# Fitting a helix to an archaeal Rieske protein

A surface that mixes hydrophobic and charged groups poses a double problem: a binder must cover the nonpolar side chains without depriving the polar ones of water or partners. Here that surface is formed by strands and loops of an archaeal Rieske (2Fe-2S) protein, and the binder is an 89-residue minibinder. All structures and binding outcomes below are computed predictions, not measurements.

Target: MTKIFLANYEEIPENGIKKIDFGGRPSIIIKYKGRIFAYIDVCTHLGGPLNLDNDVLRCEWHDSTFDVITGKAKSGPAPKDSKLIRLPVIIEEGKIYYVYEE

Starting binder: QEVSEDALRRVEEILRAAAAGAKAEDVYEKMEELADEIGARRFAKAFIRVAARLLDEELRSRGASEEEVRREVRYEKMFLYALFYTLLQ

This is the structural model for those sequences.
């Protein structure tokens, strides 16, 4: 298991979003009801950036929305069955890590 | 779990065809056929290995430094493991 540090848990406000650089790719970390979710910051419509709008992720370009927990498209021009690319994470000692196994 | 040389060669053929402008639906069809034949997990592993090697070759052909090649290839692998997460389970 490879662990890549992304952010400290405490630096992300509840119901907040942090923009990060993930190996040269813009990405987001969301804290929602105390849980951490991370995605590549690319809307499935035309690649626009996302922000947190209450309980959904909303694309700034054409207002597609995505479920915060699953990353699935909910409304707008994004393809109905499309899904954001998730970054699997764990939290250890107050630190958020991206994890994968080669 | 081992990826055969034949699987690696077939993935390379698909990826080079895509880079040369093959139609997206034909590329996806060939990838799907291979994944069905060897299994989704082996396909994802083969894809990541070949894609990483092709990026390495491309960067070196442009004169990229050893450090730049290592960094960019590592970043691409990080992305591909996220992209294929479900298949790799």
């Amino acid at each position: 298991m490879t662990k890549i540090f992304l952010a400290n848990y405490e630096e992300i406000p509840e119901n907040g979003i942090k923009k990060i650089d993930f190996g040269g790719r813009p990405s987001i970390i969301i804290k929602y009801k105390g849980r951490i979710f991370a995605y590549i910051d690319v809307c499935t419509h035309l690649g626009g950036p996302l922000n947190l709008d209450n309980d959904v992720l909303r694309c700034e370009w054409h207002d597609s929305t995505f479920d915060v927990i699953t990353g699935k498209a909910k409304s707008g021009p994004a393809p109905k069955d499309s899904k954001l690319i998730r970054l699997p994470v764990i939290i250890e000692e107050g630190k958020i890590y991206y994890v994968y196994e080669e | 779990q081992e990826v055969s040389e034949d699987a690696l060669r077939r993935v390379e053929e698909i990826l080079r065809a895509a880079a040369a402008g093959a139609k997206a639906e034909d590329v996806y069809e060939k990838m799907e056929e291979l994944a069905d034949e060897i299994g989704a997990r082996r396909f994802a592993k083969a894809f990541i290995r070949v894609a990483a090697r092709l990026l390495d070759e491309e960067l070196r052909s442009r004169g990229a430094s050893e450090e730049e090649v290592r960094r960019e290839v590592r970043y691409e692998k990080m992305f591909l493991y996220a992209l294929f997460y479900t298949l790799l389970q």

The binder meets the target through its fourth helix. Each candidate is built from the running best, initially the starting binder, and compared with it. Substitutions always refer to binder residues.

## The aromatic side chains of helix 4

The first candidate combines F79Q and Y85K. F79 lies against the target's R25 and I85, and Y85 against its P88. Predicted affinity falls sharply, and no reliable bound arrangement emerges. Flexible polar chains probably cover these surfaces less well than rings do.

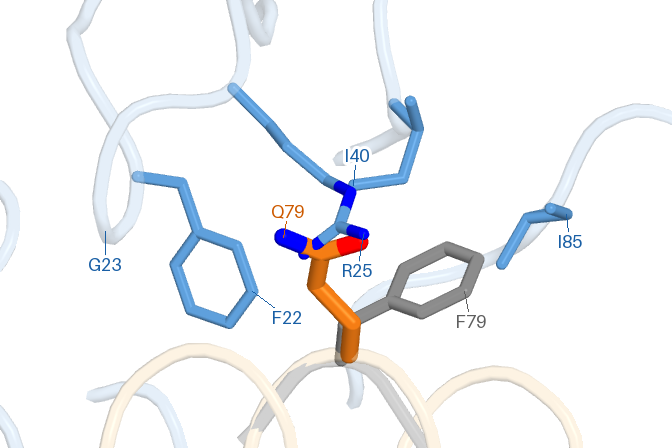
F79Q near target R25, I40 and I85, overlaid on the earlier pose, with the old side chain gray, the new one orange and target residues blue. These views use one predicted model apiece and draw its polar contacts as dashes; the text goes by what most predictions agree on, which may be fewer bonds.

F79V comes next, with Y81R, which replaces a ring resting on the target's Y100 and E102. The pair is predicted to diminish binding greatly, leaving the pose uncertain. Valine is hydrophobic but may be too short, and arginine's possible attraction to E102 brings no evident rescue.

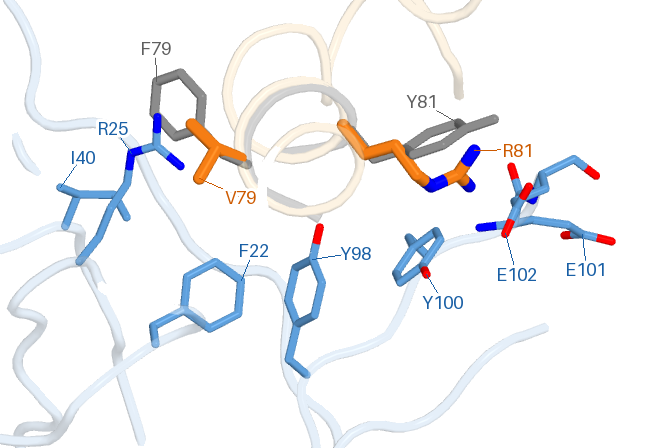
F79V and Y81R, overlaid on the earlier pose, near target F22, R25, Y100 and E102.

K77P alters a residue that only grazes the target's E102, while Y85D replaces the ring on its P88. Predicted affinity drops steeply, with no dependable pose. Either could be responsible: proline lacks the amide hydrogen a helix needs, and aspartate offers little nonpolar surface.

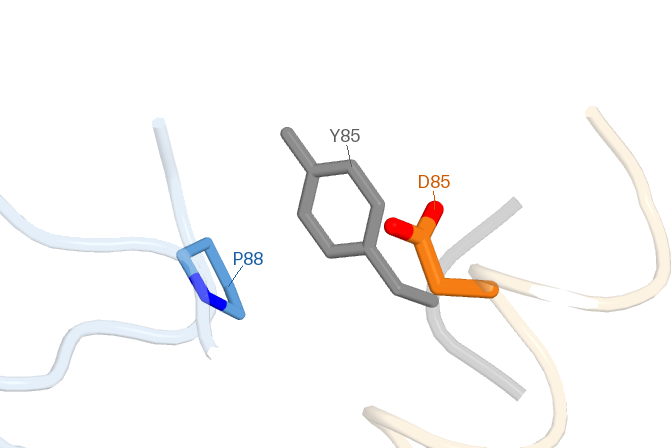
Y85D beside target P88.

## Around the target's Y98 and Y100

M78I and Y81H are tried together. M78 touches the target's I4, F22 and Y100, with a backbone hydrogen bond to Y98, and Y81 touches Y100 and E102. This candidate is predicted to boost binding and becomes the running best.

I78 keeps I4, F22 and the hydrogen bond, but leans on Y98 instead of Y100. H81 retains Y100. Elsewhere, binder Y75 reaches target G24, F79 reaches I40 and Y85 reaches R86, while binder A82 loses its packing and hydrogen bond with Y98. The more compact side chains may let the helix seat better, though their contributions cannot be separated.

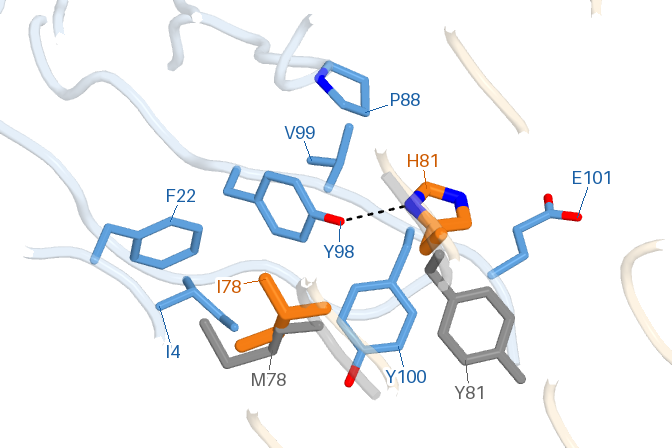
M78I and Y81H among target I4, F22, Y98 and Y100.

The next pair is A82E and T86F. A82 now only brushes target residues 85 to 87 and Y98. T86 rests on the target's K83 and I85, hydrogen bonding through its own backbone to K83 and through its hydroxyl to the backbone of R86. Predicted affinity falls far below the running best.

E82 touches target P88 and hydrogen bonds to Y98, but the pose shifts. F86 keeps only K83 packing, and I78 loses I4 and its bond to Y98. The larger side chains seem to make new contacts at the cost of established ones.

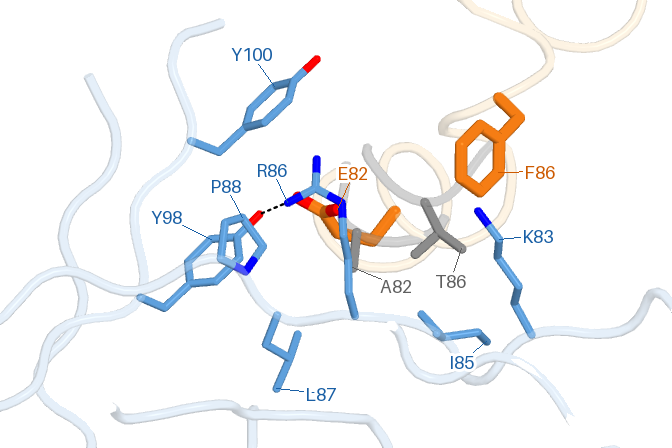
A82E and T86F near target K83, R86, P88 and Y98.

## Along the target's 83–88 loop

F79D, A82S, L83Q and T86W change a whole stretch. All four original residues touch the target's I85, A82 only faintly, and F79 also covers R25 and I40. The predicted loss of affinity is large, and no convincing complex forms. Polar groups facing an isoleucine and a bulky ring replacing threonine are both plausible causes.

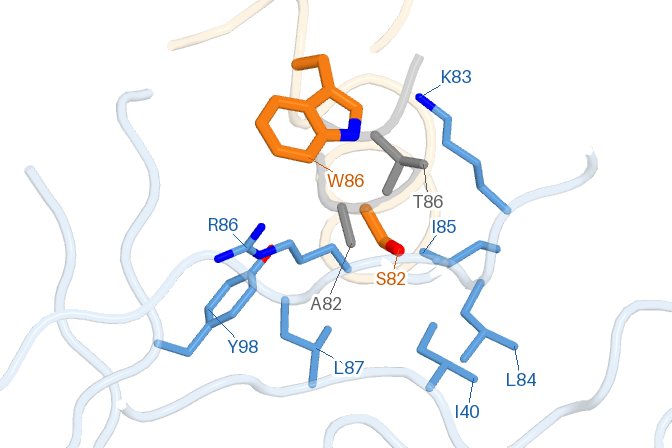
T86W and A82S, overlaid on the earlier pose, near target K83, I85, R86 and Y98.

Y85L replaces the ring lying on target R86 and P88, and T86R replaces the threonine bonded to target K83 and R86. Together they are predicted to diminish binding severely, with the placement unresolved. Leucine lacks a flat face, and arginine brings positive charge toward an already basic loop.

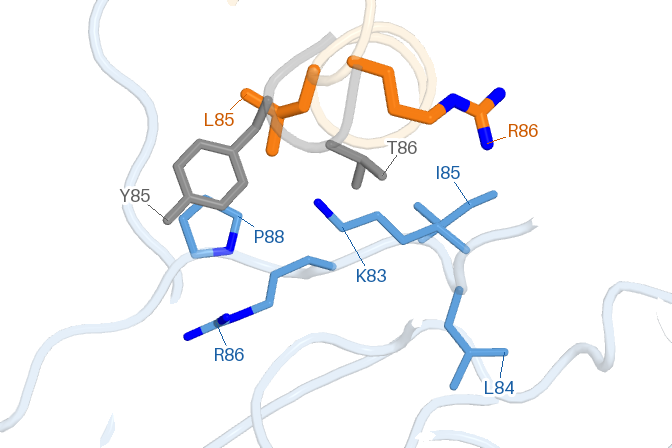
T86R and Y85L beside target K83, R86 and P88.

## From the target's R25 across to Y100

E76S changes a residue only marginally in contact with target R25. Its partner, I78P, changes one seated on target I4, F22 and Y98. Predicted affinity plunges, and the binder finds no credible pose. Proline is the likelier culprit, since it could distort the helix where its backbone bonds to Y98.

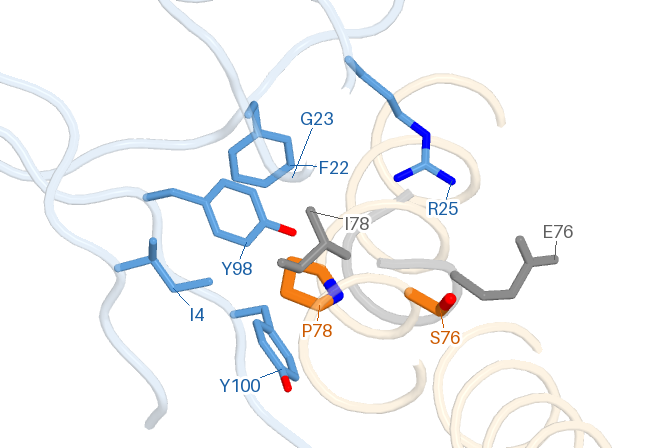
I78P and E76S near target I4, F22, R25 and Y98.

H81Y and Y85H exchange two rings, the first on target Y100 and the second on target R86 and P88. The exchange is predicted to diminish binding markedly and yields no trustworthy pose. Although the composition is unchanged, the positions apparently have different needs, perhaps a smaller ring at 81 and a broader one at 85.

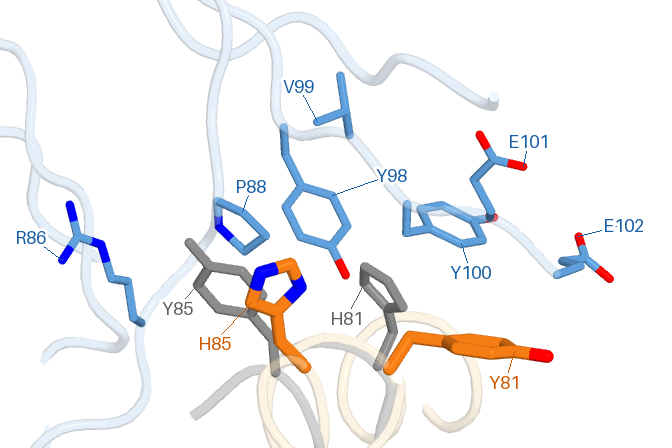
H81Y and Y85H near target R86, P88 and Y100.

Y75W enlarges the ring over target G23 and G24, while F79S removes the one over target R25, I40 and I85. Predicted affinity is much lower, and the docking is uncertain. Serine probably leaves nonpolar surface uncovered, though tryptophan may also fit poorly.

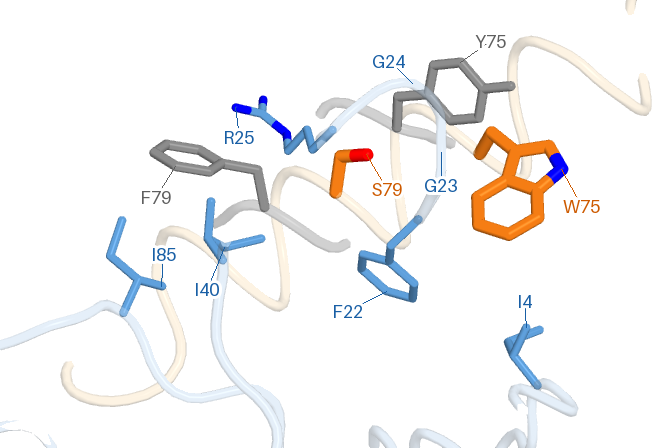
F79S and Y75W near target G23, G24, R25, I40 and I85.

Another candidate combines A64V, in a loop with no lasting target contact, with I78M, F79Y and H81Y. Those three positions rest on the target's I4–F22–Y98 cluster, its R25–I40–I85 patch and its Y100, respectively. Predicted affinity falls heavily, without a settled pose. M78 and Y81 merely restore starting residues, so suspicion also falls on the hydroxyl of Y79, which may be hard to bury.

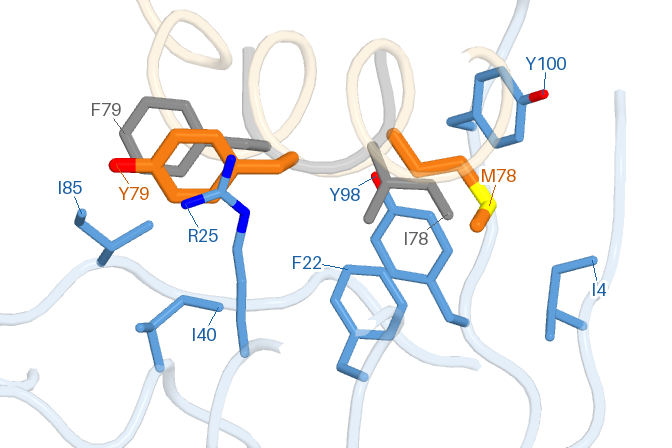
I78M and F79Y among target I4, F22, R25, I40 and I85.

## The helix face over the target's I85 and Y98

A82L and L83A move bulk from a position packed against target I85 to one that lightly touches Y98 and the neighboring loop. This is predicted to diminish binding greatly, and no clear pose results. Leucine may crowd position 82 while alanine leaves a gap at 83.

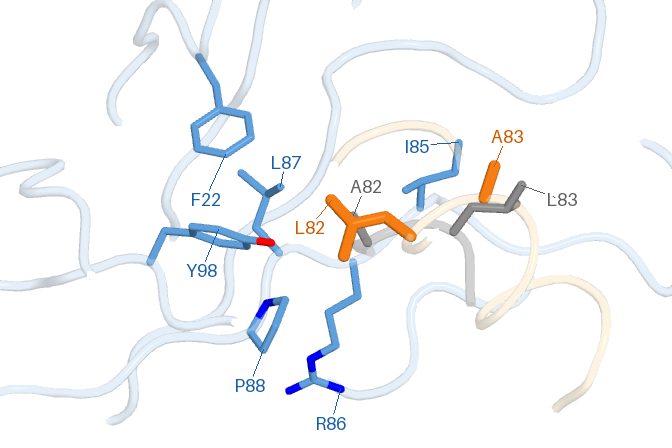
A82L and L83A near target I85, R86 and Y98.

The same two residues, one skimming target Y98 and the other resting on I85, next undergo A82E and L83I. Predicted affinity falls a long way. E82 forms a salt bridge with target R86, hydrogen bonds to Y98 and touches P88, yet I83 scarcely reaches I85. As in the earlier E82 candidate, the pose shifts and I78 loses I4 and its bond to Y98. The repetition suggests that glutamate displaces the helix, at a cost the salt bridge cannot repay.

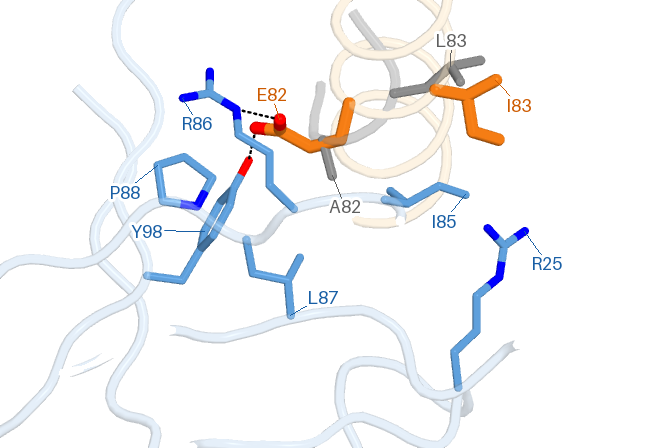
A82E and L83I near target I85, R86, P88 and Y98.

## The target's I4–F22 cluster and its surroundings

V50A, in helix 3 and without steady target contact, accompanies Y75N, I78R and H81Y. Y75 covers target G23 and G24, I78 sits on I4, F22 and Y98, and H81 on Y100. The combination is predicted to diminish binding substantially.

N75 keeps only G23, and R78 touches I4 and Y100 but loses F22. Y81 regains E102 and A82 regains Y98, while binder Y85 loses target R86 and binder T86 loses target K83. Arginine probably suits the hydrophobic cluster poorly, and the far end of the helix also appears less engaged.

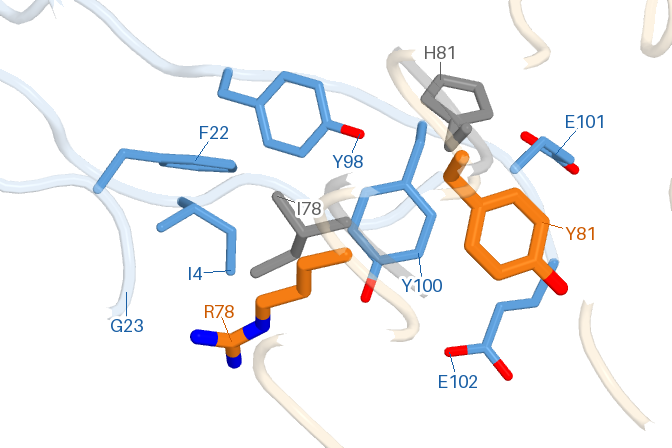
I78R and H81Y near target I4, F22, Y100 and E102.

I78M is then paired with Y85W. I78 contacts target I4, F22 and Y98, and Y85 contacts target R86 and P88. Predicted affinity rises, making this the running best.

Both new residues keep those partners. Binder A82 recovers its packing and backbone bond with Y98, while Y75 loses G24. Tryptophan may cover the proline and arginine more fully, and unbranched methionine may let A82 approach Y98. Since position 78 has reverted, only Y81H and Y85W now distinguish the design from the start.

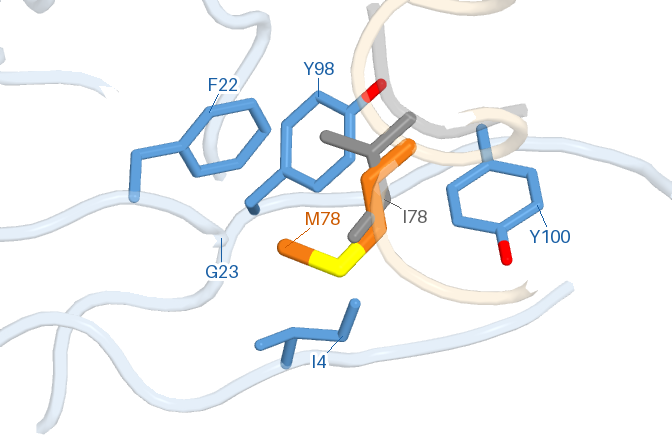
I78M among target I4, F22, G23, Y98 and Y100.

## The charged rim and the glycine loop

R74K, E76W, K77Y and A82L are introduced together. In the running best, R74 grazes target I4, E76 and K77 form salt bridges with target R25 and E102, and A82 sits against Y98. Predicted affinity collapses, and the pose is undefined. Lost charge pairs may contribute, but leucine at 82 again suggests crowding.

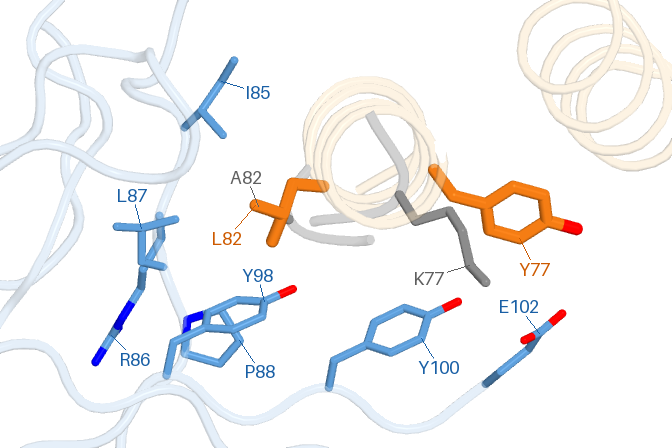
A82L and K77Y near target Y98, Y100 and E102.

V27L changes a helix 2 residue with no persistent target contact, and H81Y changes the ring now touching target Y100 and E102. Predicted affinity falls considerably. Y81 keeps both partners and L27 gains none, but binder W85 loses target R86 and binder T86 loses target K83. Matching losses accompanied H81Y alongside I78R, suggesting that the larger ring eases the helix away from this loop.

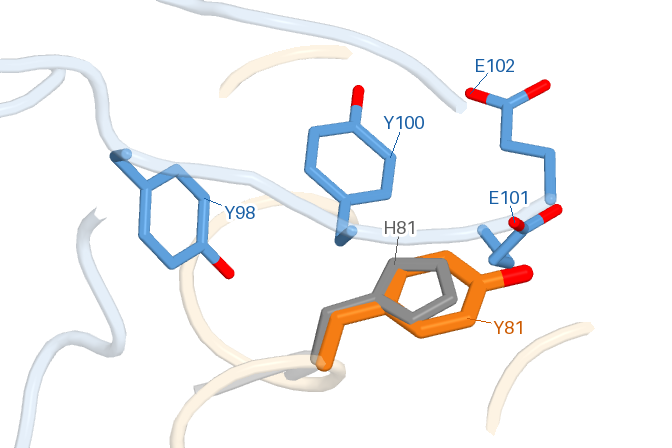
H81Y beside target Y98, Y100, E101 and E102.

R74K and A82L return with F79H and L83V. R74 skims target I4, A82 meets Y98, and F79 and L83 share I85, with F79 also on R25 and I40. These substitutions are predicted to diminish binding strongly, and no reliable pose appears. A more polar ring and a shorter chain probably cover I85 less well, compounding any crowding at 82.

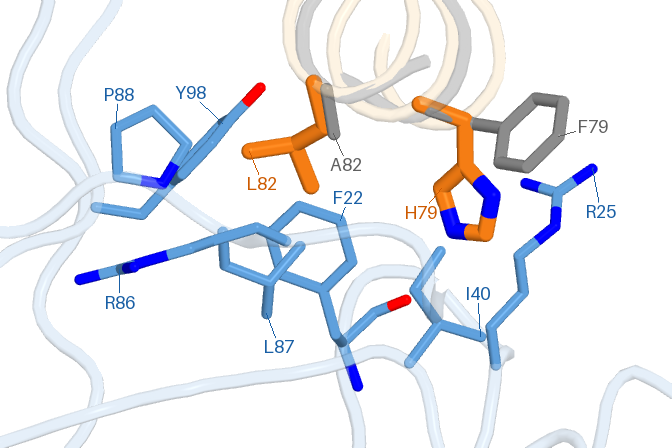
F79H and A82L, overlaid on the earlier pose, near target R25, I40 and Y98.

V27L and A52L, both at positions without steady target contact, are combined with Y75G and E76R. Y75 lies on target G23, and E76 pairs with target R25. The candidate is predicted to boost binding and becomes the running best.

G75 makes a backbone hydrogen bond to R25, while binder K77 gains target Y100 and M78 gains G23. Removing the ring may allow a closer approach. However, R76 puts like charge beside R25, and neither leucine engages the target, so the contacts explain the gain only partly. The presence of V27L here also strengthens the case against H81Y in their earlier pairing.

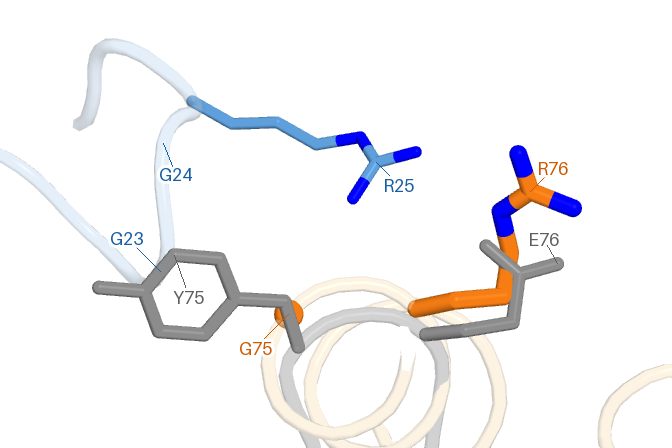
Y75G and E76R beside target G23, G24 and R25.

## What the target asks of a binder

The best design overall carries V27L, A52L, Y75G, E76R, Y81H and Y85W. Its predicted affinity is far above that of the start, and its interface is modelled with confidence.

Final binder: QEVSEDALRRVEEILRAAAAGAKAEDLYEKMEELADEIGARRFAKAFIRVALRLLDEELRSRGASEEEVRREVRGRKMFLHALFWTLLQ

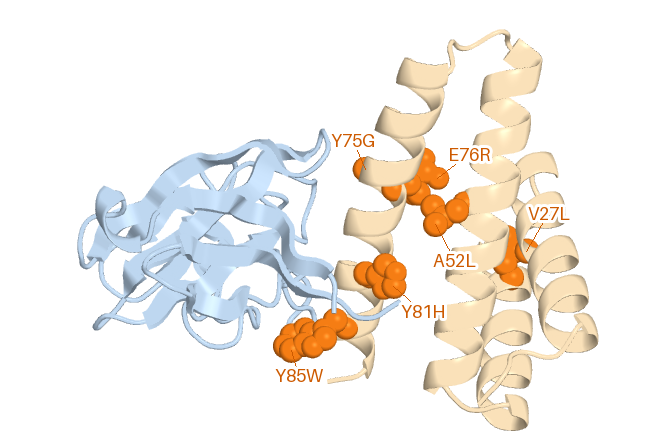
The final complex, with the target pale blue, the binder pale orange and side chains that differ from the start as orange spheres.

The predictions favor an unbroken helix with a hydrophobic center: methionine or isoleucine at 78 against the target's I4, F22 and Y98, and phenylalanine at 79 with leucine at 83 over its I85. Position 82 appears to need the smallness of alanine beside Y98. Histidine is preferred to tyrosine at 81, on Y100. Toward the end of the helix, a broad aromatic at 85 covers the target's R86 and P88, and threonine at 86 hydrogen bonds to that same loop.

At the rim, lysine at 77 pairs with the target's E102, and glycine at 75 bonds to its R25. A salt bridge from 76 is dispensable in that setting, although arginine there is not shown to help.

The predictions argue against proline within the helix, bulk at 82 or 86, charge at 78, and small or polar replacements at 79, 83 and 85. Because substitutions were always tried in groups, these preferences are inferences, firmest where a pattern recurs across candidates.